The target was the IDEAL domain-containing protein from Bacillaceae.

Target sequence: MEFIVKEQDSIKVQCLYYGNKRENMVSGFLQLHYGDIITISNHGKFVFDVGWFIFITINESTKEFVFFRDLEAAIHSKKLESCIDVILDYSLSTFYLDKSLVNRNKELFLSLSNKLSESSFLFHRITNKFPAENQT

Parent antibody Fv, heavy (VH) and light (VL) chains, each numbered sequentially from its first residue: VH: QVQLVQSGAEVKKPGSSVKVSCKASGYTFTDYYMHWVRQAPGQGLEWIGWIDPDDGFTEYNEKFKGKATITADESTNTAYMELSSLRSEDTAVYYCARSEGFGYLDYWGQGTLVTVSS VL: DIQMTQSPSTLSASVGDRVTITCRSSQSLLRFKNINNLEWYQQKPGKAPKLLIYKGSTLASGVPARFSGSGSGTEFTLTISSLQPDDFATYYCFQNYNLPYTFGQGTKVEVK

Predicted starting complex, target first:
Amino acid sequence: MEFIVKEQDSIKVQCLYYGNKRENMVSGFLQLHYGDIITISNHGKFVFDVGWFIFITINESTKEFVFFRDLEAAIHSKKLESCIDVILDYSLSTFYLDKSLVNRNKELFLSLSNKLSESSFLFHRITNKFPAENQT
Amino acid sequence: QVQLVQSGAEVKKPGSSVKVSCKASGYTFTDYYMHWVRQAPGQGLEWIGWIDPDDGFTEYNEKFKGKATITADESTNTAYMELSSLRSEDTAVYYCARSEGFGYLDYWGQGTLVTVSS
Amino acid sequence: DIQMTQSPSTLSASVGDRVTITCRSSQSLLRFKNINNLEWYQQKPGKAPKLLIYKGSTLASGVPARFSGSGSGTEFTLTISSLQPDDFATYYCFQNYNLPYTFGQGTKVEVK
């Protein structure tokens, strides 16, 4: 499942580098940067007394085991958002922008215009990486 | 006592396939990754891929995608590697090795020689 | 892919010599402080490899103290302080920093 980093500052996440138990575990931190595309897999490692580290791919190249709670917190705070949700939100905002012109709602038009301007880079990064599927 | 015992040497013709086994004992099979590494005669070591026996998740060296298929059978504590469409270049000793996490290959099988000749 | 280059490819030595093998990676293997995703393996003819060093400089269990690993980032060294008859073998460095994992081409230590 693909996600994109929306946070303008980086997201700091804990990574597992060695070990499968607390006593042999080696971990550190990784920075996820604005516009990074993160593929979160269904594979992980459980480290006893610590928790789950989830296997992810960053920009289709770098592969890391990242602490589940850090991913969960980033998703909950909208610092990391699913690529599908970004596409849907952008598309819906475009639709309601057109509606706000028809209805002469200046406040809504300006709000949606600002929102679309701010999210434009991420939308185009996703659509350039993952071309639209069938248009049937 | 940790032990990895591999299947015996194989002589194969080009175009055929071979399945090498690696039976684990002396530890909890699903707690450790199993790696496969090859060594052509007189050559160095090449990493093929790994499997997590707990969920069957695999990662491969791109060079071996389509050539090697790694599986594990939790019920028999046995990992497998199948090589397809064999060529003379596939002649090598193939090792299994377990790891704690992503490296630290502390126990190795004895190796399985696969010879591909007409 | 991370390329691992060892030097020398072959080295002739006598029992009691100090032996030094160098491994260079195409990118940094440093993860955290003194933790590098770099390992050293020993292999004798007809035998499986044996783990000597992991995390760049940590000696694996049961490995004699005459073996040591040093270096960080892109350059690493395996040192045998006083070569023993059992140490004539081929040595490989190995990176587990990023997939695919890769070995160096090997360094054969042989009798002078």

All structures and binding effects described here were computed with a predictive model; nothing was measured in the laboratory.

The first mutant carried threonine in place of Phe57 in CDR-H2 of the heavy chain. Predicted binding was far down relative to the parent sequence. In the parent, the Phe57 ring had packed against His43 and Phe55 of the target. With threonine, the model gave no pose reliable enough to read, so the replacement contacts are unknown. The likeliest reason is that threonine, small and without a ring, could not fill the space that phenylalanine had occupied between these two aromatic target residues. The mutation was not carried forward.

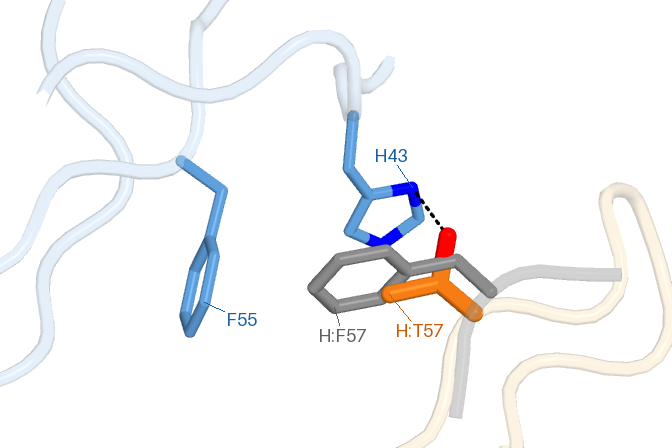
Close-up of threonine in place of heavy-chain Phe57, with the old side chain in gray, the new one in orange and target residues His43 and Phe55 in blue. Dashes in these pictures mark polar contacts in a single prediction; the text goes by what most predictions agree on, which may be fewer bonds.

The next mutant combined three mutations: arginine in place of Glu100 and leucine in place of Gly101, both in CDR-H3 of the heavy chain, and methionine in place of Asn37 in CDR-L1 of the light chain. Recognition of the target was predicted to be better. Glu100 had hydrogen-bonded to target Asn24; Arg100 instead lay against Tyr18 and Asn24. Gly101 had made no steady contact, whereas Leu101 reached Leu16, Tyr18, Lys45 and Phe65 of the target and formed a backbone-to-backbone hydrogen bond with Tyr18. Light-chain Asn37 had only grazed Tyr18, and Met37 packed against both Tyr17 and Tyr18. The gain probably reflected the added nonpolar surface from leucine and methionine, although the three mutations were not separated. All three entered the new parent sequence.

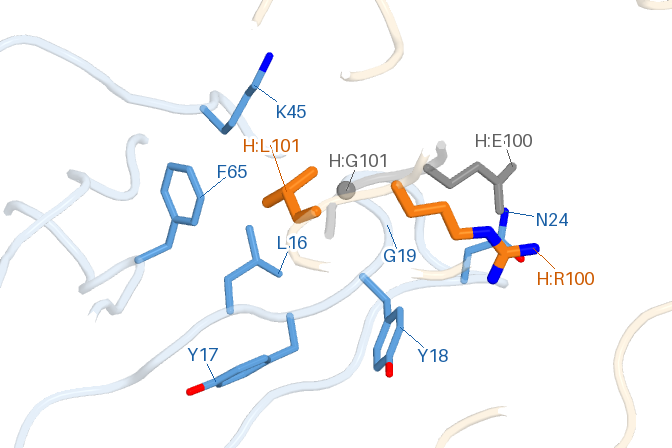
Close-up of leucine in place of heavy-chain Gly101 and arginine in place of heavy-chain Glu100, with target residues Leu16, Tyr17, Tyr18, Gly19, Asn24, Lys45 and Phe65.

Two heavy-chain mutations followed together: serine in place of Asp55 in CDR-H2 and glutamine in place of Arg100 in CDR-H3. Set against the parent sequence, this mutant was predicted to be inferior in its binding to the target. Ser55 kept the hydrogen bond that Asp55 had made to target His43. Position 100 changed more: Arg100 had packed on Tyr18 and Asn24, while Gln100 made only slight contact with Gly19. Light-chain Ile35 also lost its packing on Val26, though heavy-chain Asp52 gained a hydrogen bond to His43 and Leu101 gained contact with Tyr17. The shorter reach of glutamine may have contributed, but the pair was not resolved into single mutations. The parent sequence was retained.

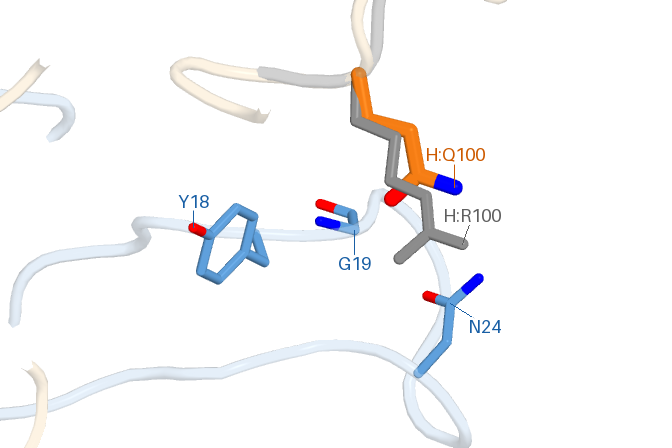
Close-up of glutamine in place of heavy-chain Arg100, with target residues Tyr18, Gly19 and Asn24.

Methionine in place of Phe102, in CDR-H3 of the heavy chain, was then examined alone. This mutant probably bound the target better, according to the model. The contacts did not make the reason obvious. Phe102 had touched Tyr17, Phe55, Lys63, Glu64 and Phe65 of the target, and Met102 kept only Phe65. Around it, heavy-chain Leu101 and light-chain Ile35 both gained packing on Tyr17, and the side chain of light-chain Asn98 formed a hydrogen bond to the backbone of Ser61. Against these stood the loss of the Leu101 backbone bond to Tyr18, of Arg100 packing on Tyr18, and of a hydrogen bond from light-chain Arg31 to Tyr17. One possibility is that the smaller, nonaromatic side chain let its neighbors settle more favorably. Met102 was carried forward.

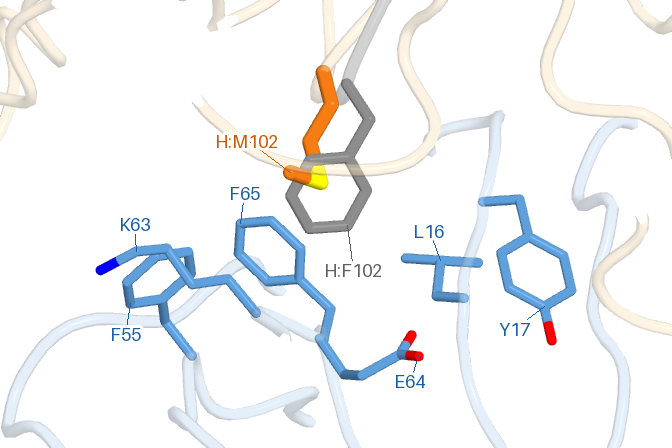
Close-up of methionine in place of heavy-chain Phe102, with target residues Leu16, Tyr17, Phe55, Lys63, Glu64 and Phe65.

Three light-chain mutations were next combined: proline in place of Phe32 and glycine in place of Asn34, both in CDR-L1, and valine in place of Asn96 in CDR-L3. Under these mutations, predicted affinity for the target went down. Phe32 had packed on Gly28 and Phe29; Pro32 retained only Phe29. Asn96 had hydrogen-bonded to Tyr18, but Val96 scarcely met that residue. Position 34 had no steady target contact before or after. Light-chain Lys33 gained packing on Gly28 and Phe29, evidently without full compensation. Valine has no polar side-chain group with which to replace the lost hydrogen bond, which may account for part of the decline. None of the three was kept.

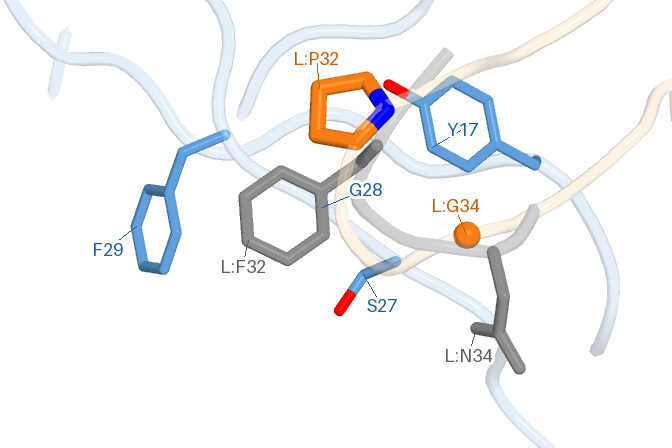
Close-up of proline in place of light-chain Phe32 and glycine in place of light-chain Asn34, with target residues Tyr17, Ser27, Gly28 and Phe29.

A single mutation placed leucine in place of Phe57 in CDR-H2 of the heavy chain. Binding was predicted to fall far below that of the parent sequence. Leu57 still packed on target His43 and Phe55, as Phe57 had, so the direct contacts alone did not explain so large a loss. Elsewhere, heavy-chain Glu59 lost its packing on Phe55, and light-chain Asn98 lost hydrogen bonds to the backbones of Ser61 and Lys63. Leucine is greasy but not aromatic, which suggests that the ring itself mattered beside His43 and Phe55. Phe57 stayed in place.

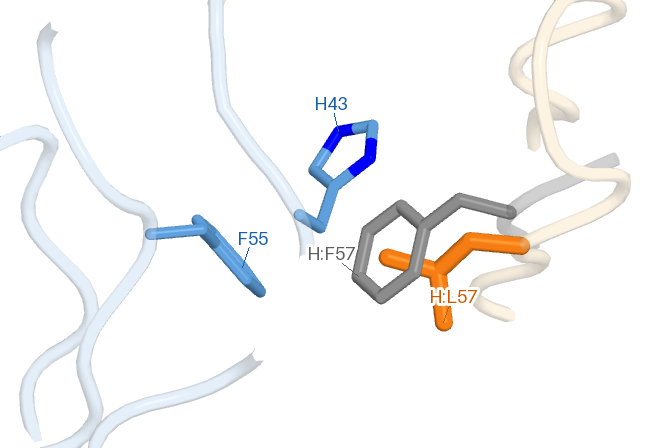
Close-up of leucine in place of heavy-chain Phe57, with target residues His43 and Phe55.

Histidine in place of Tyr104, in CDR-H3 of the heavy chain, was tested by itself. Recognition of the target was predicted to be intact, at about the level of the parent sequence. Tyr104 had packed on target Tyr18, and His104 did the same. Both side chains are aromatic, which probably allowed the exchange. With no gain to justify a change, the parent sequence kept Tyr104.

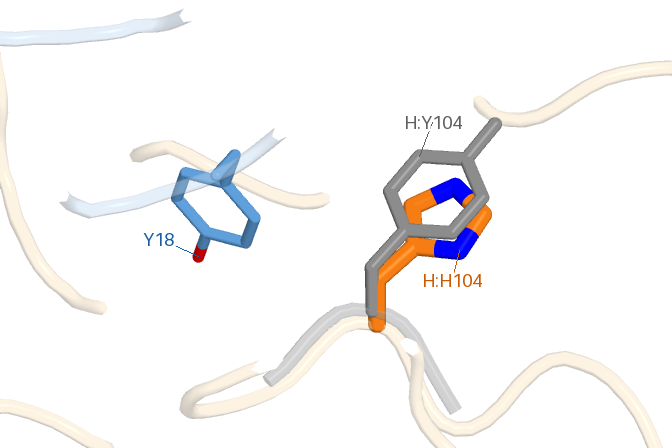
Close-up of histidine in place of heavy-chain Tyr104, with target residue Tyr18.

The following mutant had two changes in CDR-H3 of the heavy chain: glutamate in place of Arg100, restoring the original residue, and serine in place of Met102. Compared with the parent sequence, its predicted binding to the target was superior. Arg100 had by then packed only on Asn20; Glu100 packed on Gly19 and Asn20 and hydrogen-bonded to Asn24. Met102 had packed on Phe65, whereas Ser102 had only a faint contact with Tyr17. The side chain of light-chain Arg31 also gained a hydrogen bond to the backbone of Lys63. The polar contact of Glu100 with Asn24 may have helped, but the share owed to each mutation is unknown. Both were carried forward.

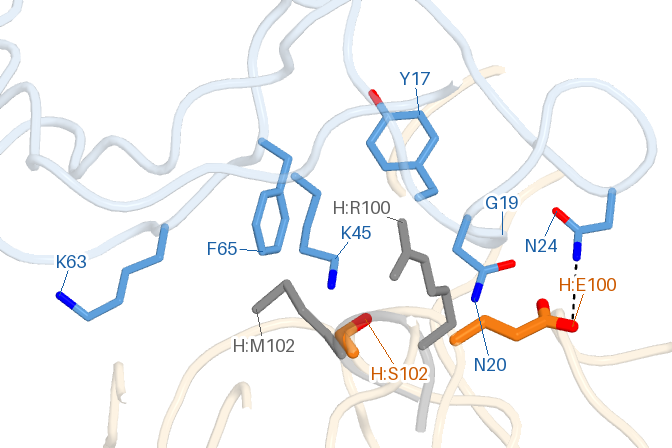
Close-up of glutamate in place of heavy-chain Arg100 and serine in place of heavy-chain Met102, with target residues Tyr17, Gly19, Asn20, Asn24, Lys45, Lys63 and Phe65.

Proline in place of Gly103, in CDR-H3 of the heavy chain, was paired with tyrosine in place of Phe32, in CDR-L1 of the light chain. The mutant probably bound the target much worse, by the model's estimate. Tyr32 preserved the packing of Phe32 on Tyr17, Gly28 and Phe29. Gly103 had barely met Tyr18, and Pro103 made no steady contact. The larger differences lay nearby on the heavy chain: Glu100 lost its packing on Gly19 and Asn20, and Asp31 lost its backbone hydrogen bond to Asn20. New packing by Trp50 and Phe57, and a salt bridge from Glu59 to Lys63, did not offset this. The bulkier proline may have disturbed CDR-H3, but the hydroxyl added at light-chain position 32 was not ruled out. The parent sequence was unchanged.

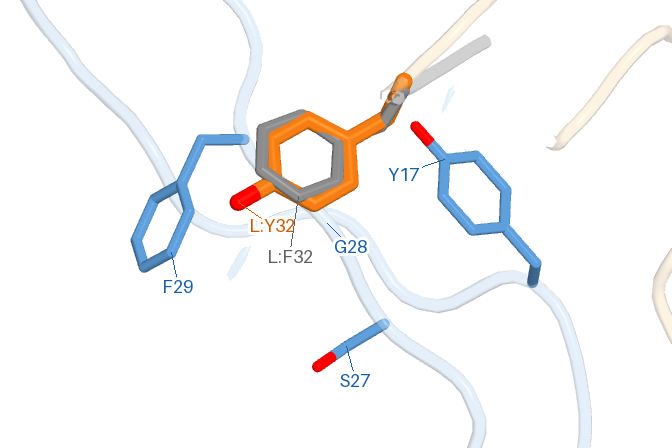
Close-up of tyrosine in place of light-chain Phe32, with target residues Tyr17, Ser27, Gly28 and Phe29.

Tryptophan in place of Phe32, in CDR-L1 of the light chain, was made as a lone mutation. Predicted affinity for the target held steady. Trp32 packed on Tyr17, Gly28 and Phe29, the same target residues that Phe32 had covered. This patch apparently accepted a larger aromatic side chain without benefiting from it. Phe32 was retained.

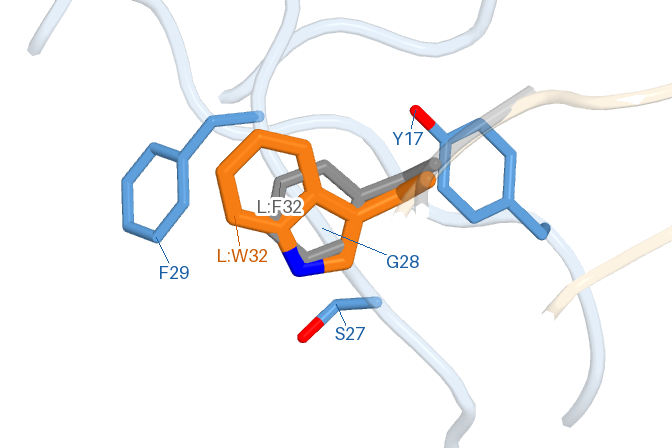
Close-up of tryptophan in place of light-chain Phe32, with target residues Tyr17, Ser27, Gly28 and Phe29.

Another triple mutant had valine in place of Thr30 in CDR-H1 of the heavy chain, with methionine in place of Leu38 in CDR-L1 and arginine in place of the framework residue Tyr54, both in the light chain. Predicted binding was far down relative to the parent sequence. Position 30 touched Lys45 only lightly in either form, and Leu38 gave up no more than a marginal contact with Tyr18. Tyr54, by contrast, had packed on Tyr18, and Arg54 made no steady contact. Light-chain Lys55 also lost Val26, and Arg31 lost its hydrogen bond to the Lys63 backbone. Replacing an aromatic ring with a charged chain beside Tyr18 was the most plausible cause, though not an isolated one. None of these mutations was adopted.

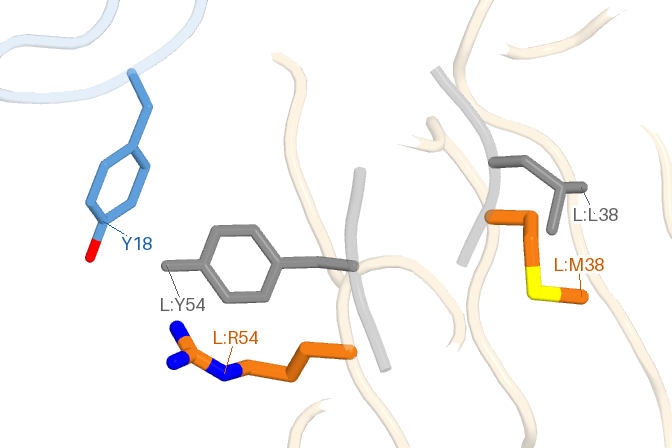
Close-up of arginine in place of light-chain Tyr54 and methionine in place of light-chain Leu38, with target residue Tyr18.

Aspartate in place of Tyr32 in CDR-H1 and arginine in place of Glu100 in CDR-H3, both in the heavy chain, were joined by glutamine in place of Tyr97 in CDR-L3 of the light chain. Recognition of the target was predicted to be poorer. Asp32 gained a hydrogen bond to target Asn20, where Tyr32 had made only weak contact. Arg100 packed on Gly19 but lost Asn20 and the hydrogen bond to Asn24 that Glu100 had made. Tyr97 had scarcely touched Lys63, and Gln97 had no steady contact. Heavy-chain Tyr33 also lost its packing on His43, while light-chain Arg31 and Asn98 lost hydrogen bonds to the target backbone. The lost polar contact at position 100 may have contributed, but no single mutation could be blamed. The parent sequence stood.

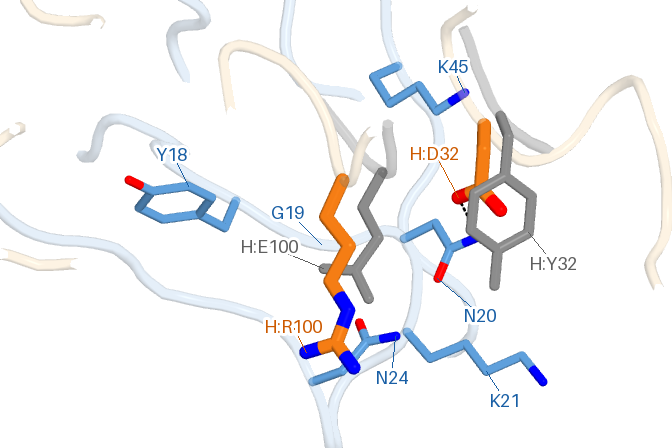
Close-up of arginine in place of heavy-chain Glu100 and aspartate in place of heavy-chain Tyr32, with target residues Tyr18, Gly19, Asn20, Lys21, Asn24 and Lys45.

In a further single mutant, tyrosine took the place of Phe57 in CDR-H2 of the heavy chain. Its predicted binding was indistinguishable from that of the parent sequence. Tyr57 packed on target His43 and Phe55 just as Phe57 had, and the only noted loss was packing of light-chain Asn98 on Thr62. The retained aromatic ring probably explains the tolerance. Phe57 remained in the parent sequence.

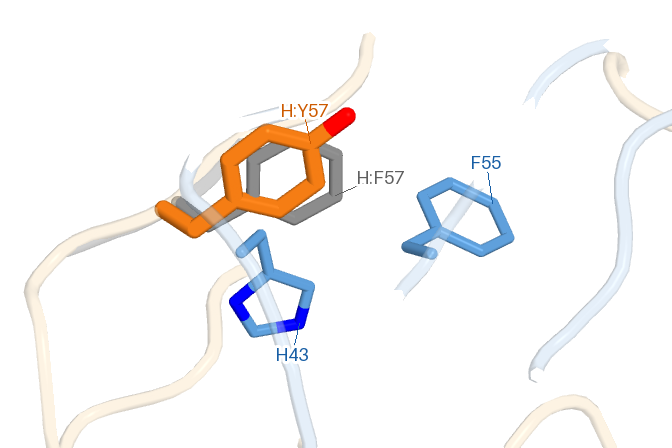
Close-up of tyrosine in place of heavy-chain Phe57, with target residues His43 and Phe55.

Two light-chain mutations were then paired: tyrosine in place of Arg31 in CDR-L1 and aspartate in place of Asn96 in CDR-L3. The mutant was expected to bind the target much worse. Arg31 had packed on Tyr17, formed a salt bridge with Glu64 and hydrogen-bonded to the Lys63 backbone. Tyr31 packed on Tyr17 and Glu64 and hydrogen-bonded to Glu64, but being uncharged it could not restore the salt bridge. Asp96 lost the hydrogen bond of Asn96 to Tyr18 and only brushed Lys63. On the heavy chain, Asp31 and Glu100 also lost contacts with the Gly19–Asn20 loop. Loss of the positive charge opposite Glu64 was a likely contributor, with the share of position 96 unresolved. Neither mutation was kept.

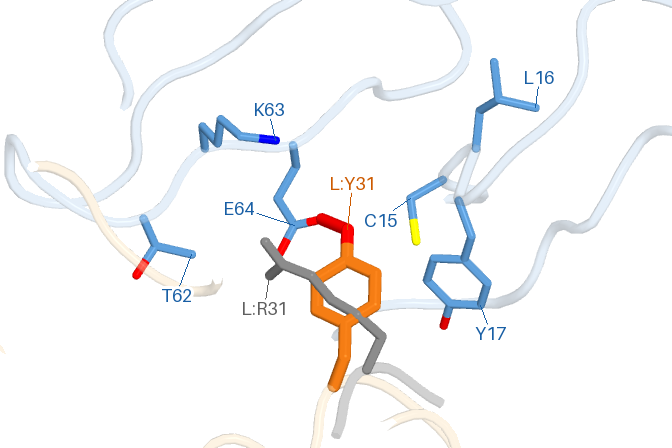
Close-up of tyrosine in place of light-chain Arg31, with target residues Cys15, Leu16, Tyr17, Thr62, Lys63 and Glu64.

Isoleucine in place of Leu101, in CDR-H3 of the heavy chain, was combined with proline in place of Phe32 in CDR-L1 and valine in place of Asn96 in CDR-L3 of the light chain. Under these mutations, affinity for the target was predicted to go down. Ile101 kept every target contact of Leu101 and added Gly19, including a backbone-to-backbone hydrogen bond. Pro32 kept Tyr17 but lost Gly28 and Phe29, and Val96 lost the hydrogen bond to Tyr18. The contacts therefore pointed to the light chain, where an aromatic ring and a polar group had been removed, rather than to isoleucine. The parent sequence was not replaced.

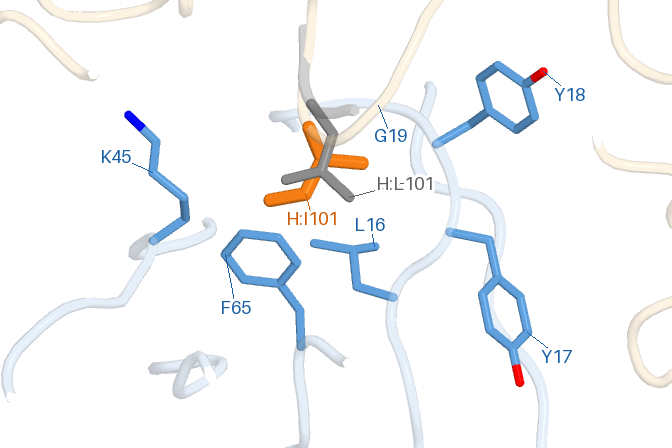
Close-up of isoleucine in place of heavy-chain Leu101, with target residues Leu16, Tyr17, Tyr18, Gly19, Lys45 and Phe65.

The best design overall was thus the mutant that introduced Glu100 and Ser102. Relative to the starting antibody it carried leucine in place of Gly101 and serine in place of Phe102 on the heavy chain, and methionine in place of Asn37 on the light chain. It was predicted to bind far better than the start, through a confidently modelled interface.

Final sequence: VH: QVQLVQSGAEVKKPGSSVKVSCKASGYTFTDYYMHWVRQAPGQGLEWIGWIDPDDGFTEYNEKFKGKATITADESTNTAYMELSSLRSEDTAVYYCARSELSGYLDYWGQGTLVTVSS VL: DIQMTQSPSTLSASVGDRVTITCRSSQSLLRFKNINMLEWYQQKPGKAPKLLIYKGSTLASGVPARFSGSGSGTEFTLTISSLQPDDFATYYCFQNYNLPYTFGQGTKVEVK

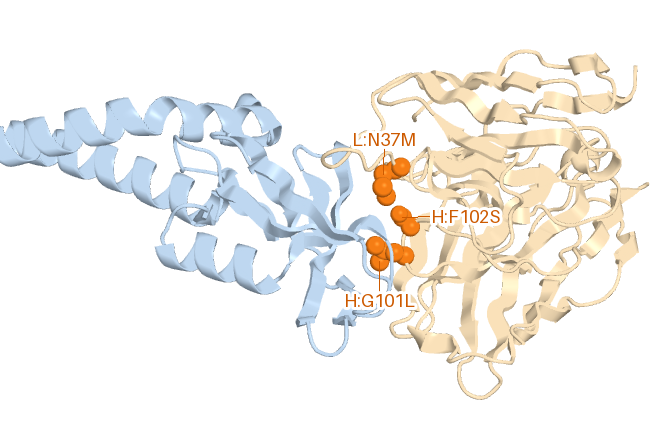
The whole final complex, with the target in pale blue, the binder in pale orange and the side chains that differ from the start shown as orange spheres.

Taken together, the predictions favored a binder that set aromatic and nonpolar side chains against the target's Tyr17, Tyr18, Phe29, Phe55 and Phe65, with polar or charged groups matched to the residues around them. The clearest requirement was at heavy-chain position 57, beside His43 and Phe55: phenylalanine and tyrosine served equally, whereas threonine and leucine were each far worse alone. Light-chain position 32 accepted phenylalanine or tryptophan over Tyr17, Gly28 and Phe29; proline appeared only in poorer combinations, and tyrosine remained unresolved. Heavy-chain position 104 needed an aromatic side chain at most, since tyrosine and histidine were equivalent against Tyr18.

Other preferences were less certain because mutations were combined. Leucine at heavy-chain position 101 and methionine at light-chain position 37 arrived together in an improved design and covered the Tyr17–Tyr18 strand. At heavy-chain position 102, bulk seemed unnecessary: methionine improved on phenylalanine alone, and serine was accepted alongside Glu100. Glutamate at position 100 suited the loop containing Gly19, Asn20 and Asn24, although arginine had also featured in an improved combination. On the light chain, it appeared prudent to keep Arg31 opposite Glu64, and Tyr54 and Asn96 against Tyr18, since every combination that altered them was predicted to be worse. Proline at heavy-chain position 103 was likewise best avoided until tested alone.